# Designing a minibinder for a thioredoxin-dependent peroxiredoxin

A tyrosine on a loop is the most distinctive residue of this site, offering both an aromatic ring and a hydroxyl. It belongs to our target, a thioredoxin-dependent peroxiredoxin, an enzyme that reduces peroxides. Nothing here was measured: every structure and every effect on binding is a model's prediction.

The target sequence: MKNTQETIALPDFDVALVKNDIQSSVNLSTLIQDSGRGLVLYFYPKDNTQGCSVQAVDFSHLKEQFENKGYQIIGVSRDGVKSHQSFITKKSLDIPLISDPDEKLCQYFDVIKEKMMYGKTHLGVVRSTFVFDNSGQMTASYRNVKAKEHAEKLLETL

The starting binder, 90 residues long: DEALLRRLVRRLAFAVAMDDRDEARAVYRELKAAFGDALSLSIANEPAPDAASGEPESRFHVRAEVRKGSSDDRLIVDYYLTYEDFVAHQ

Co-folded model of the target and the binder:
Amino acid sequence: MKNTQETIALPDFDVALVKNDIQSSVNLSTLIQDSGRGLVLYFYPKDNTQGCSVQAVDFSHLKEQFENKGYQIIGVSRDGVKSHQSFITKKSLDIPLISDPDEKLCQYFDVIKEKMMYGKTHLGVVRSTFVFDNSGQMTASYRNVKAKEHAEKLLETL
Amino acid sequence: DEALLRRLVRRLAFAVAMDDRDEARAVYRELKAAFGDALSLSIANEPAPDAASGEPESRFHVRAEVRKGSSDDRLIVDYYLTYEDFVAHQ
Repeated sequence: MKNTQETIALPDFDVALVKNDIQSSVNLSTLIQDSGRGLVLYFYPKDNTQGCSVQAVDFSHLKEQFENKGYQIIGVSRDGVKSHQSFITKKSLDIPLISDPDEKLCQYFDVIKEKMMYGKTHLGVVRSTFVFDNSGQMTASYRNVKAKEHAEKLLETL
Repeated sequence: DEALLRRLVRRLAFAVAMDDRDEARAVYRELKAAFGDALSLSIANEPAPDAASGEPESRFHVRAEVRKGSSDDRLIVDYYLTYEDFVAHQ
């Protein structure tokens, strides 16, 4: 469900960005300022799972269309850098991924919640997307999204 | 009976794997309506066989057990879903 009332400032701390086989430490506000592009920042539970693979491939296939509308795309999960490098290679992803194994970014955006899985609960990353304009201001948030068709539907709103 | 269970388990696996909460709830209601208290479900992500590269692929596993009558006999359905299976059916 799209929310235009939620506002979260981009964090002051650096994050571990994996692009192709290169890891770097980046500040997301600086990334927006330097590129002059907005940001689609999406959170997913785990590399190399069915929904997460579908979502990442969808965003990657639509990358050029997002860029034509002035947005770059970055995915976030709690997986390590090596996992992201493998995921990018195996799925031929054209988008970078943030490695957040300490949950610092996930906690900042409040995407760790109890998940019910038929008779058992556990904490996990809730599939969520946050949209920032080229000034670094959040313009929309989507929490509890389904993996299928989300990238396509999001693109239609921009 | 078994065919119905297999169809509903497949729908459940796809819905849960994609975080489609509305569809998952709808399928669960159909399962409960058809099988009631005799139904037992378990759902998990598992390491997939033949994961040869660095990070192993996972598969989504749904197991349904339905107790038949007053005996210990059970109808058991196991359904496995990988990314490759999903892409092949799209």

At the outset, the binder's Leu12, Val16, Tyr28 and Ile43 surround the target's Tyr118. The end of the binder's first helix forms backbone hydrogen bonds with the target's Gly51 and Ala147, and the binder's Asp19 and Asp20 pair with the target's Arg127 and Lys146. Each mutant is built on the running best, and all changes are to the binder.

## 1. Positions 18, 43 and 60

Would a mutant with Met18 to Gln, Ile43 to Gly and Phe60 to Leu outcompete the starting design? Yes, by a wide predicted margin, and it becomes the running best.

Gln18 gives up methionine's packing on the target's Gln50, Gly51 and Val54 but keeps the backbone hydrogen bond to Ala147. Gly43 loses the packing on the target's Met117 and Tyr118, and Leu60, like the phenylalanine, only grazes the target. Elsewhere, the binder's Asp19 gains a salt bridge to Lys115, Asn45 settles on Thr49, and Tyr28 shifts from Tyr118 to Gly119. Less bulk may let the binder seat differently, though no single change can take the credit.

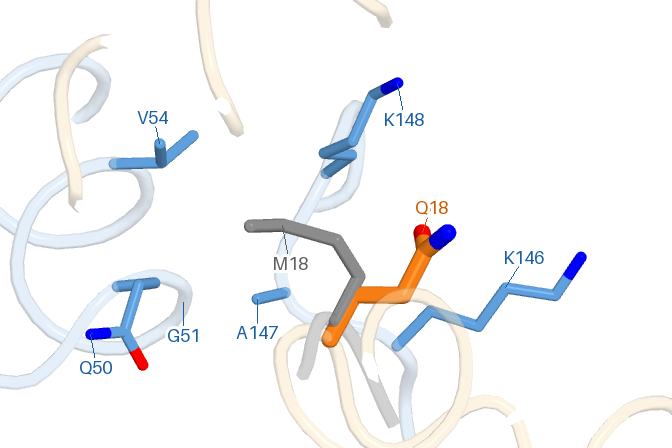
Met18 to Gln, with the old side chain gray, the new one orange, and target residues including Gln50, Val54 and Ala147 blue. Only one of the repeated predictions is pictured each time, with dashes for its possible hydrogen bonds; the text follows the consensus of the predictions, so the two can differ.

## 2. Position 17

What is the expected affinity change for Ala17 to Ser? An increase, so the serine is carried forward.

At the end of the first helix, Ala17 had a backbone hydrogen bond with the target's Gly51, whereas serine only brushes that area. The binder's Gln18, however, now packs on the target's Lys146 and gains hydrogen bonds to the backbones of Ala147 and Lys148. The benefit may therefore be indirect.

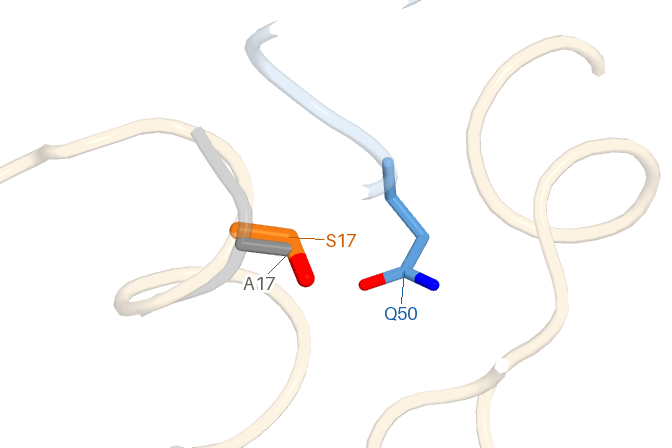
Ala17 to Ser beside the target's Gln50.

## 3. Positions 18, 41 and 86

Would Gln18 to Asp, Leu41 to Gln and Phe86 to Glu make binding weaker or stronger? Much weaker, the model predicts, and it cannot place the binder reliably.

Leu41 lay against the target's Tyr118, and Phe86 covered Gln50, Gly51, Val54 and Lys148. Polar replacements probably suit those surfaces poorly, while aspartate may be too short for Gln18's hydrogen bonds.

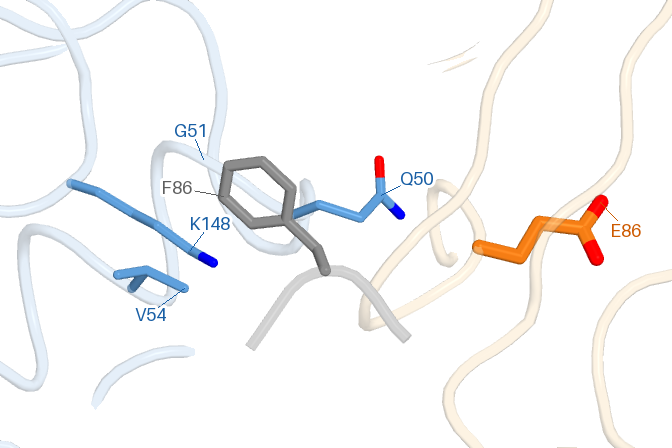
Phe86 to Glu, laid onto the earlier pose, with the target's Gln50, Val54 and Lys148.

## 4. Positions 57, 81 and 87

Do Glu57 to Ala, Leu81 to Ile and Val87 to Thr make a better binder? No, a far poorer one is predicted, with no dependable pose.

Alanine cannot keep Glu57's salt bridge to the target's Lys91. Leu81 only skimmed the target's Gln50 and Val87 bonded to Lys148 through its backbone, so any harm there is harder to explain.

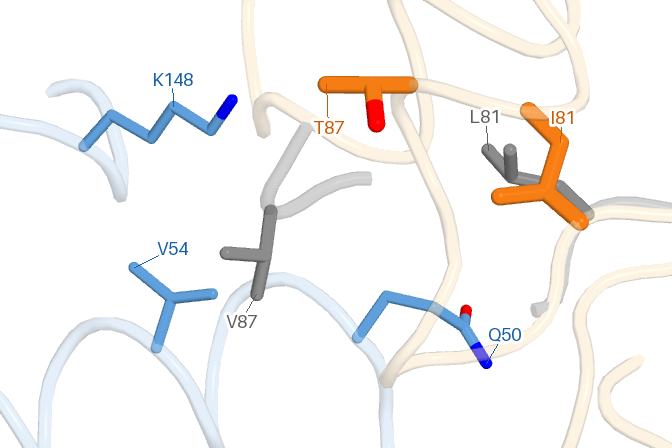
Val87 to Thr and Leu81 to Ile, overlaid on the earlier pose near the target's Gln50, Val54 and Lys148.

## 5. Positions 12, 20 and 45

Would Leu12 to Met, Asp20 to Gln and Asn45 to Ile let the binder outcompete the running best? No, it is predicted to lose heavily, and its placement is uncertain.

Leu12 packed on the target's Tyr118, Asp20 paired with Lys146, and Asn45 hydrogen-bonded to Gln50. Glutamine has no charge and isoleucine no polar group, so two polar links are probably lost together.

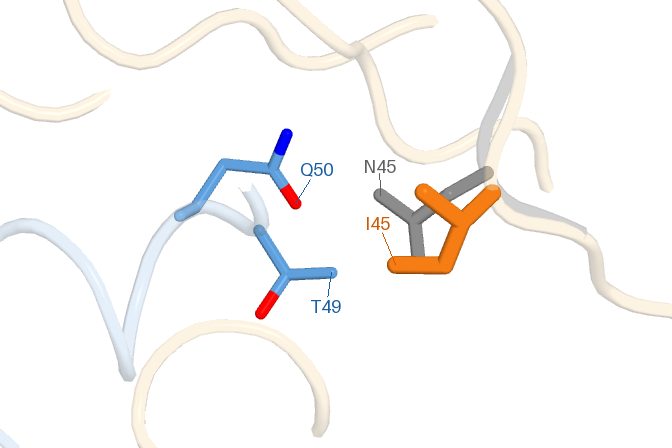
Asn45 to Ile, set on the earlier pose beside the target's Thr49 and Gln50.

## 6. Positions 45, 57 and 87

What should happen to affinity with Asn45 to Ser, Glu57 to Asp and Val87 to Ile? A large predicted decrease, with no convincing complex.

Each change keeps its chemical class, but reach matters too. Serine may fall short of the target's Gln50, and aspartate of Lys91. Isoleucine adds bulk where Val87's backbone met Lys148.

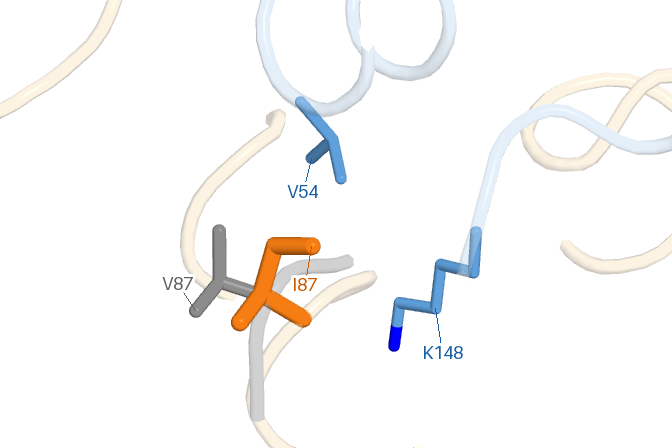
Val87 to Ile, laid onto the earlier pose near the target's Val54 and Lys148.

## 7. Positions 18, 43 and 56

Would a mutant with Gln18 to Ile, Gly43 to Leu and Pro56 to Glu bind more weakly or more strongly? Far more weakly, by prediction.

Ile18 keeps the backbone pairing with the target's Ala147 but cannot form side-chain hydrogen bonds, and Glu56 loses proline's backbone bond to Lys90. Leu43 packs on Tyr118, yet the binder's Val16 leaves that ring and Asp19 loses Lys115. This partly reverses the first mutant's contacts, suggesting that bulk at 43 may be unwelcome.

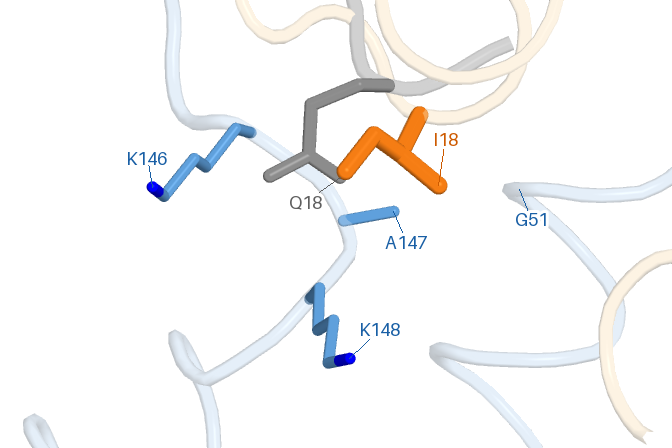
Gln18 to Ile among the target's Gly51, Lys146, Ala147 and Lys148.

## 8. Position 89

Does His89 to Asp give a better binder? No, the prediction is far poorer, with no settled pose.

His89, near the binder's C-terminus, bonded to the target's Lys148 through its backbone. An acid beside a lysine sounds attractive, and aspartate has the same backbone, so the contacts do not explain this loss.

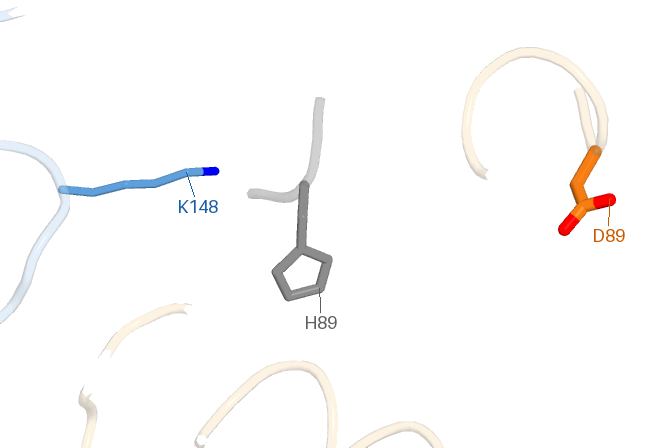
His89 to Asp, overlaid on the earlier pose beside the target's Lys148.

## 9. Positions 41, 42 and 60

Would a mutant with Leu41 to Glu, Ser42 to Phe and Leu60 to Ile outcompete the running best? No, it is expected to fall far behind, and it docks nowhere reliably.

All three strand positions bordered the target's Tyr118, with Leu41 packed against it. A charge there and a bulky ring next door plausibly spoil the tyrosine's seat.

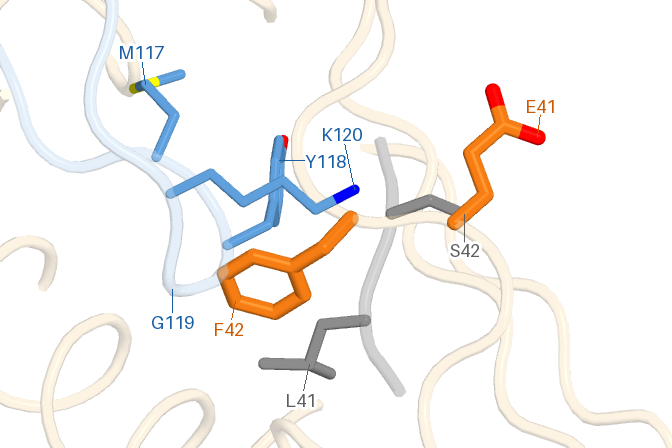
Leu41 to Glu and Ser42 to Phe, set on the earlier pose by the target's Met117, Tyr118 and Gly119.

## 10. Positions 12, 28 and 60

What is the expected affinity change for Leu12 to Phe, Tyr28 to Phe and Leu60 to Met? A large decrease.

Phe12 still packs on the target's Tyr118, Phe28 still meets Gly119, and Met60 remains peripheral. But the binder's Val16 loses Tyr118, and Gln18 loses its Lys146 packing and one hydrogen bond to Ala147. The larger ring at 12 may displace its neighbors.

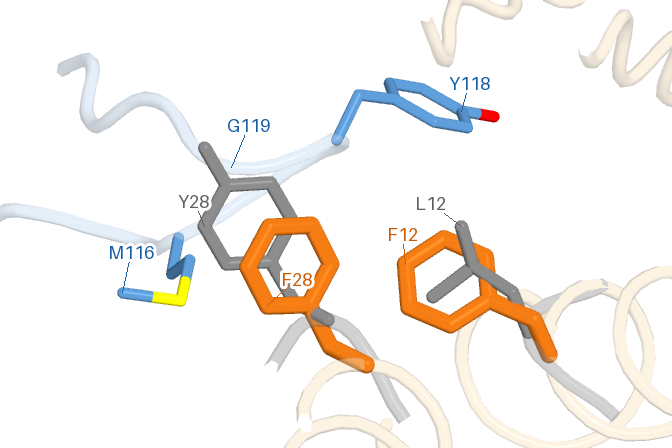
Tyr28 to Phe and Leu12 to Phe around the target's Met116, Tyr118 and Gly119.

## 11. Positions 12, 55 and 57

Is binding weaker or stronger with Leu12 to Ile, Glu55 to Asp and Glu57 to Arg? Much weaker, most likely, and the model finds no clear arrangement.

Arginine puts a positive charge where Glu57 paired with the target's Lys91, so repulsion is plausible. The other changes reshape side chains that rested on the target's Tyr118 and Lys90.

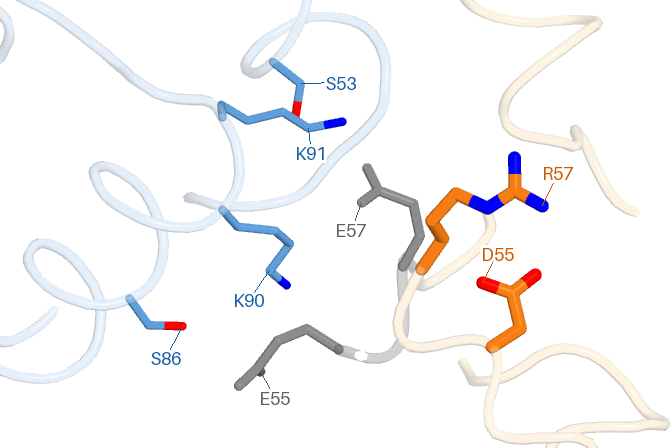
Glu55 to Asp and Glu57 to Arg, laid onto the earlier pose near the target's Lys90 and Lys91.

## 12. Positions 16, 45 and 81

Do Val16 to Leu, Asn45 to Val and Leu81 to Met improve on the running best? No, predicted binding is far poorer and the pose is unresolved.

Valine cannot supply Asn45's hydrogen bond to the target's Gln50, and leucine may crowd Tyr118 where Val16 fitted. Leu81 had little contact to lose.

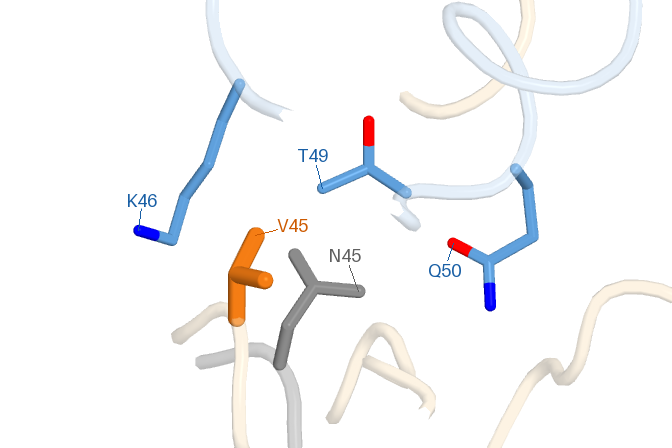
Asn45 to Val near the target's Lys46, Thr49 and Gln50.

## 13. Position 10

Would the Arg10 to Lys mutant outcompete the running best? No, it is predicted to lose by a wide margin, without a trustworthy pose.

Arg10, in the first helix, had no steady contact with the target, and lysine keeps its charge. The interface offers no explanation, which should make us cautious about our reasons for other lost poses.

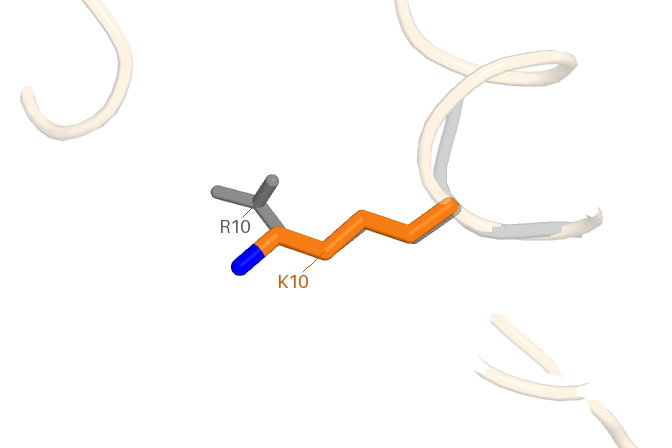
Arg10 to Lys, overlaid on the earlier pose, with no target residue close enough to draw.

## 14. Positions 19, 45 and 55

What do we expect of affinity after Asp19 to Gln, Asn45 to Tyr and Glu55 to Asn? A steep decrease, with the binder's position left in doubt.

Asp19 bridged both Lys115 and Arg127 of the target, which a neutral amide cannot do. Tyrosine may also be too large for Asn45's place against Thr49, and position 55 loses its charge beside Lys90.

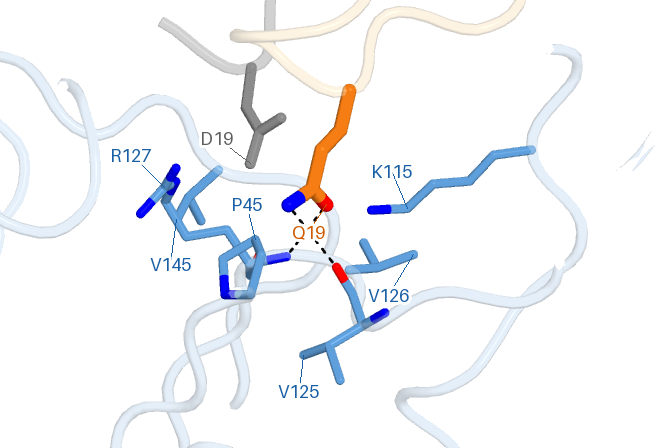
Asp19 to Gln, with target residues including Lys115 and Arg127.

## 15. Positions 58, 87 and 89

Would Ser58 to Tyr, Val87 to Leu and His89 to Asp weaken binding or strengthen it? Weaken it greatly, according to the model, which settles on no pose.

Ser58 hydrogen-bonded to the target's Asn48 and Gln50, where tyrosine may not fit, and the other two reached Lys148 through their backbones. But His89 to Asp was enough alone to lose the pose, so we learn little about its companions.

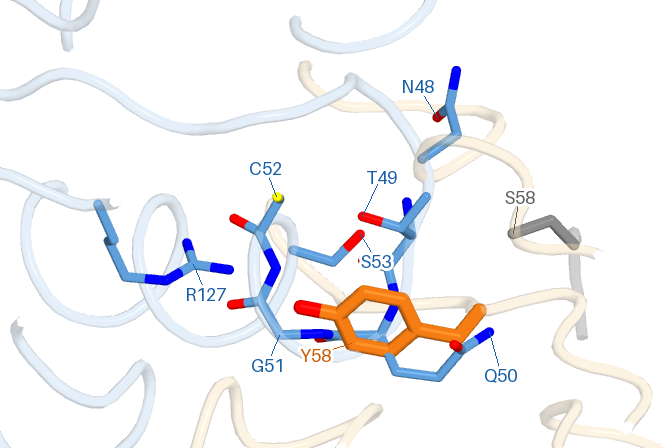
Ser58 to Tyr, set on the earlier pose, with target residues including Asn48, Thr49 and Gln50.

## 16. Positions 21, 47 and 86

Do Arg21 to Gln, Pro47 to Leu and Phe86 to Leu make a better binder? Yes, a better one is predicted, and it becomes the running best.

Leu86 covers less than phenylalanine but keeps the packing on the target's Gln50 and Val54 and the backbone bond to Lys148. Position 21 barely meets the target before or after, and 47 has no steady contact. The binder's Ser17 gains a backbone bond to Gly51 and Leu81 packs on Gln50, while Gln18 loses the contacts it gained with the second mutant. A smaller residue at 86 may allow a closer approach, though the changes are not tested separately.

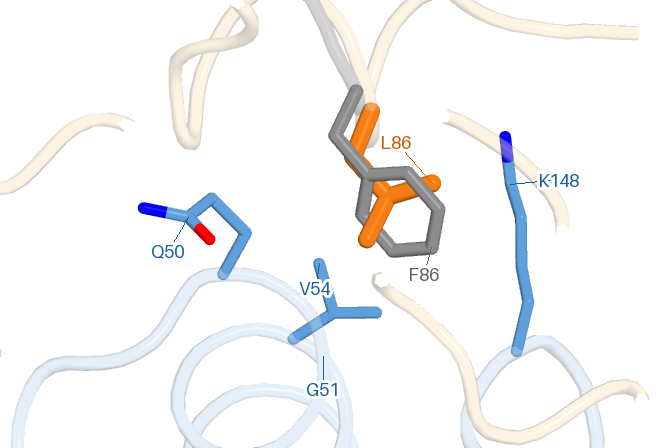
Phe86 to Leu against the target's Gln50, Gly51, Val54 and Lys148.

## 17. Positions 42, 45 and 62

Would a mutant with Ser42 to Ala, Asn45 to His and Val62 to Glu outcompete the running best? No, it is expected to lose by a long way.

Ala42 remains marginal, His45 preserves asparagine's contacts, and Glu62 adds a hydrogen bond to the target's Tyr118. Yet the binder's Val16 moves from Tyr118 to Met117, Leu81 loses Gln50, and Leu86 loses its bond to Lys148. Tucking a charge beside the ring may cost more than a hydrogen bond repays.

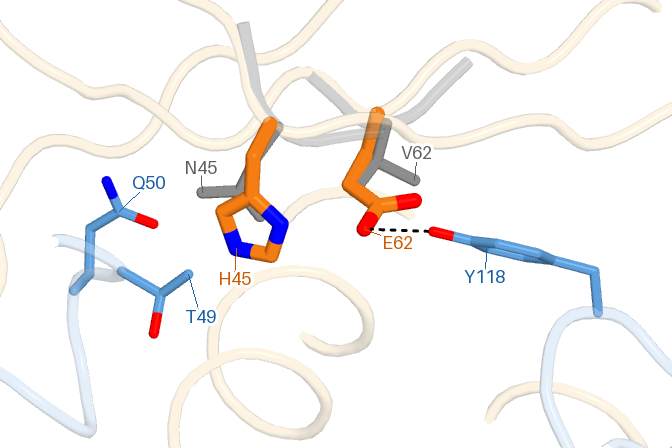
Asn45 to His and Val62 to Glu with the target's Thr49, Gln50 and Tyr118.

## 18. Positions 18, 28 and 59

What is the expected affinity change for Gln18 to Arg, Tyr28 to Phe and Arg59 to Met? A decrease, so the running best stays.

Arg18 keeps the backbone bond to the target's Ala147, Phe28 extends its packing to Met116, and position 59 still only skims Gln50. The binder's Leu86 and His89 both lose their bonds to Lys148, perhaps because the arginine's positive charge sits poorly near that lysine.

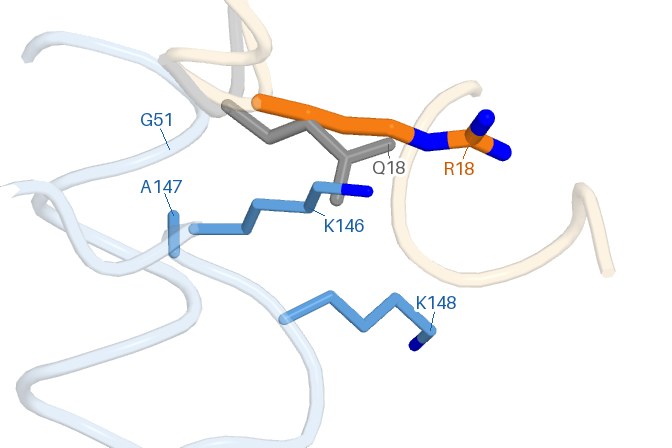
Gln18 to Arg among the target's Gly51, Lys146, Ala147 and Lys148.

## What does this target want from a binder?

The best design overall is mutant 16, which combines the changes of mutants 1, 2 and 16. It has a confidently modelled interface and is predicted to bind far better than the start.

Its sequence: DEALLRRLVRRLAFAVSQDDQDEARAVYRELKAAFGDALSLSGANELAPDAASGEPESRLHVRAEVRKGSSDDRLIVDYYLTYEDLVAHQ

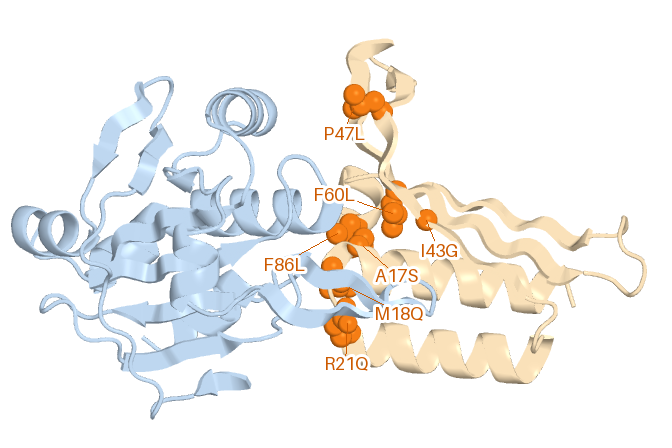
The final complex, with the target pale blue, the binder pale orange, and side chains that differ from the start as orange spheres.

Around the target's Tyr118, the predictions favor moderately sized hydrophobic side chains at the binder's Leu12, Val16, Leu41 and Val62, together with Tyr28 and a glycine at 43. The target's Lys115, Arg127 and Lys146 are met by acids, Asp19 and Asp20. Just before them, the small Ser17 and neutral, polar Gln18 make backbone bonds to the target's Gly51 and Ala147.

At the target's Asn48 to Gln50, the predictions favor compact hydrogen bonders, Asn45 and Ser58. The binder's Leu81, Tyr83 and Leu86 supply packing across the target's Gln50, Ser53 and Val54, while the backbones of Leu86, Val87 and His89 hold Lys148.

The predictions disfavor mutants that put charge or extra bulk around Tyr118, neutralize the two aspartates, replace Asn45 or Glu57, or bring positive charge toward the target's lysines. These lessons are tentative because the changes came in groups. Only His89 to Asp and Arg10 to Lys are shown to be unfavorable on their own, for reasons the contacts do not reveal.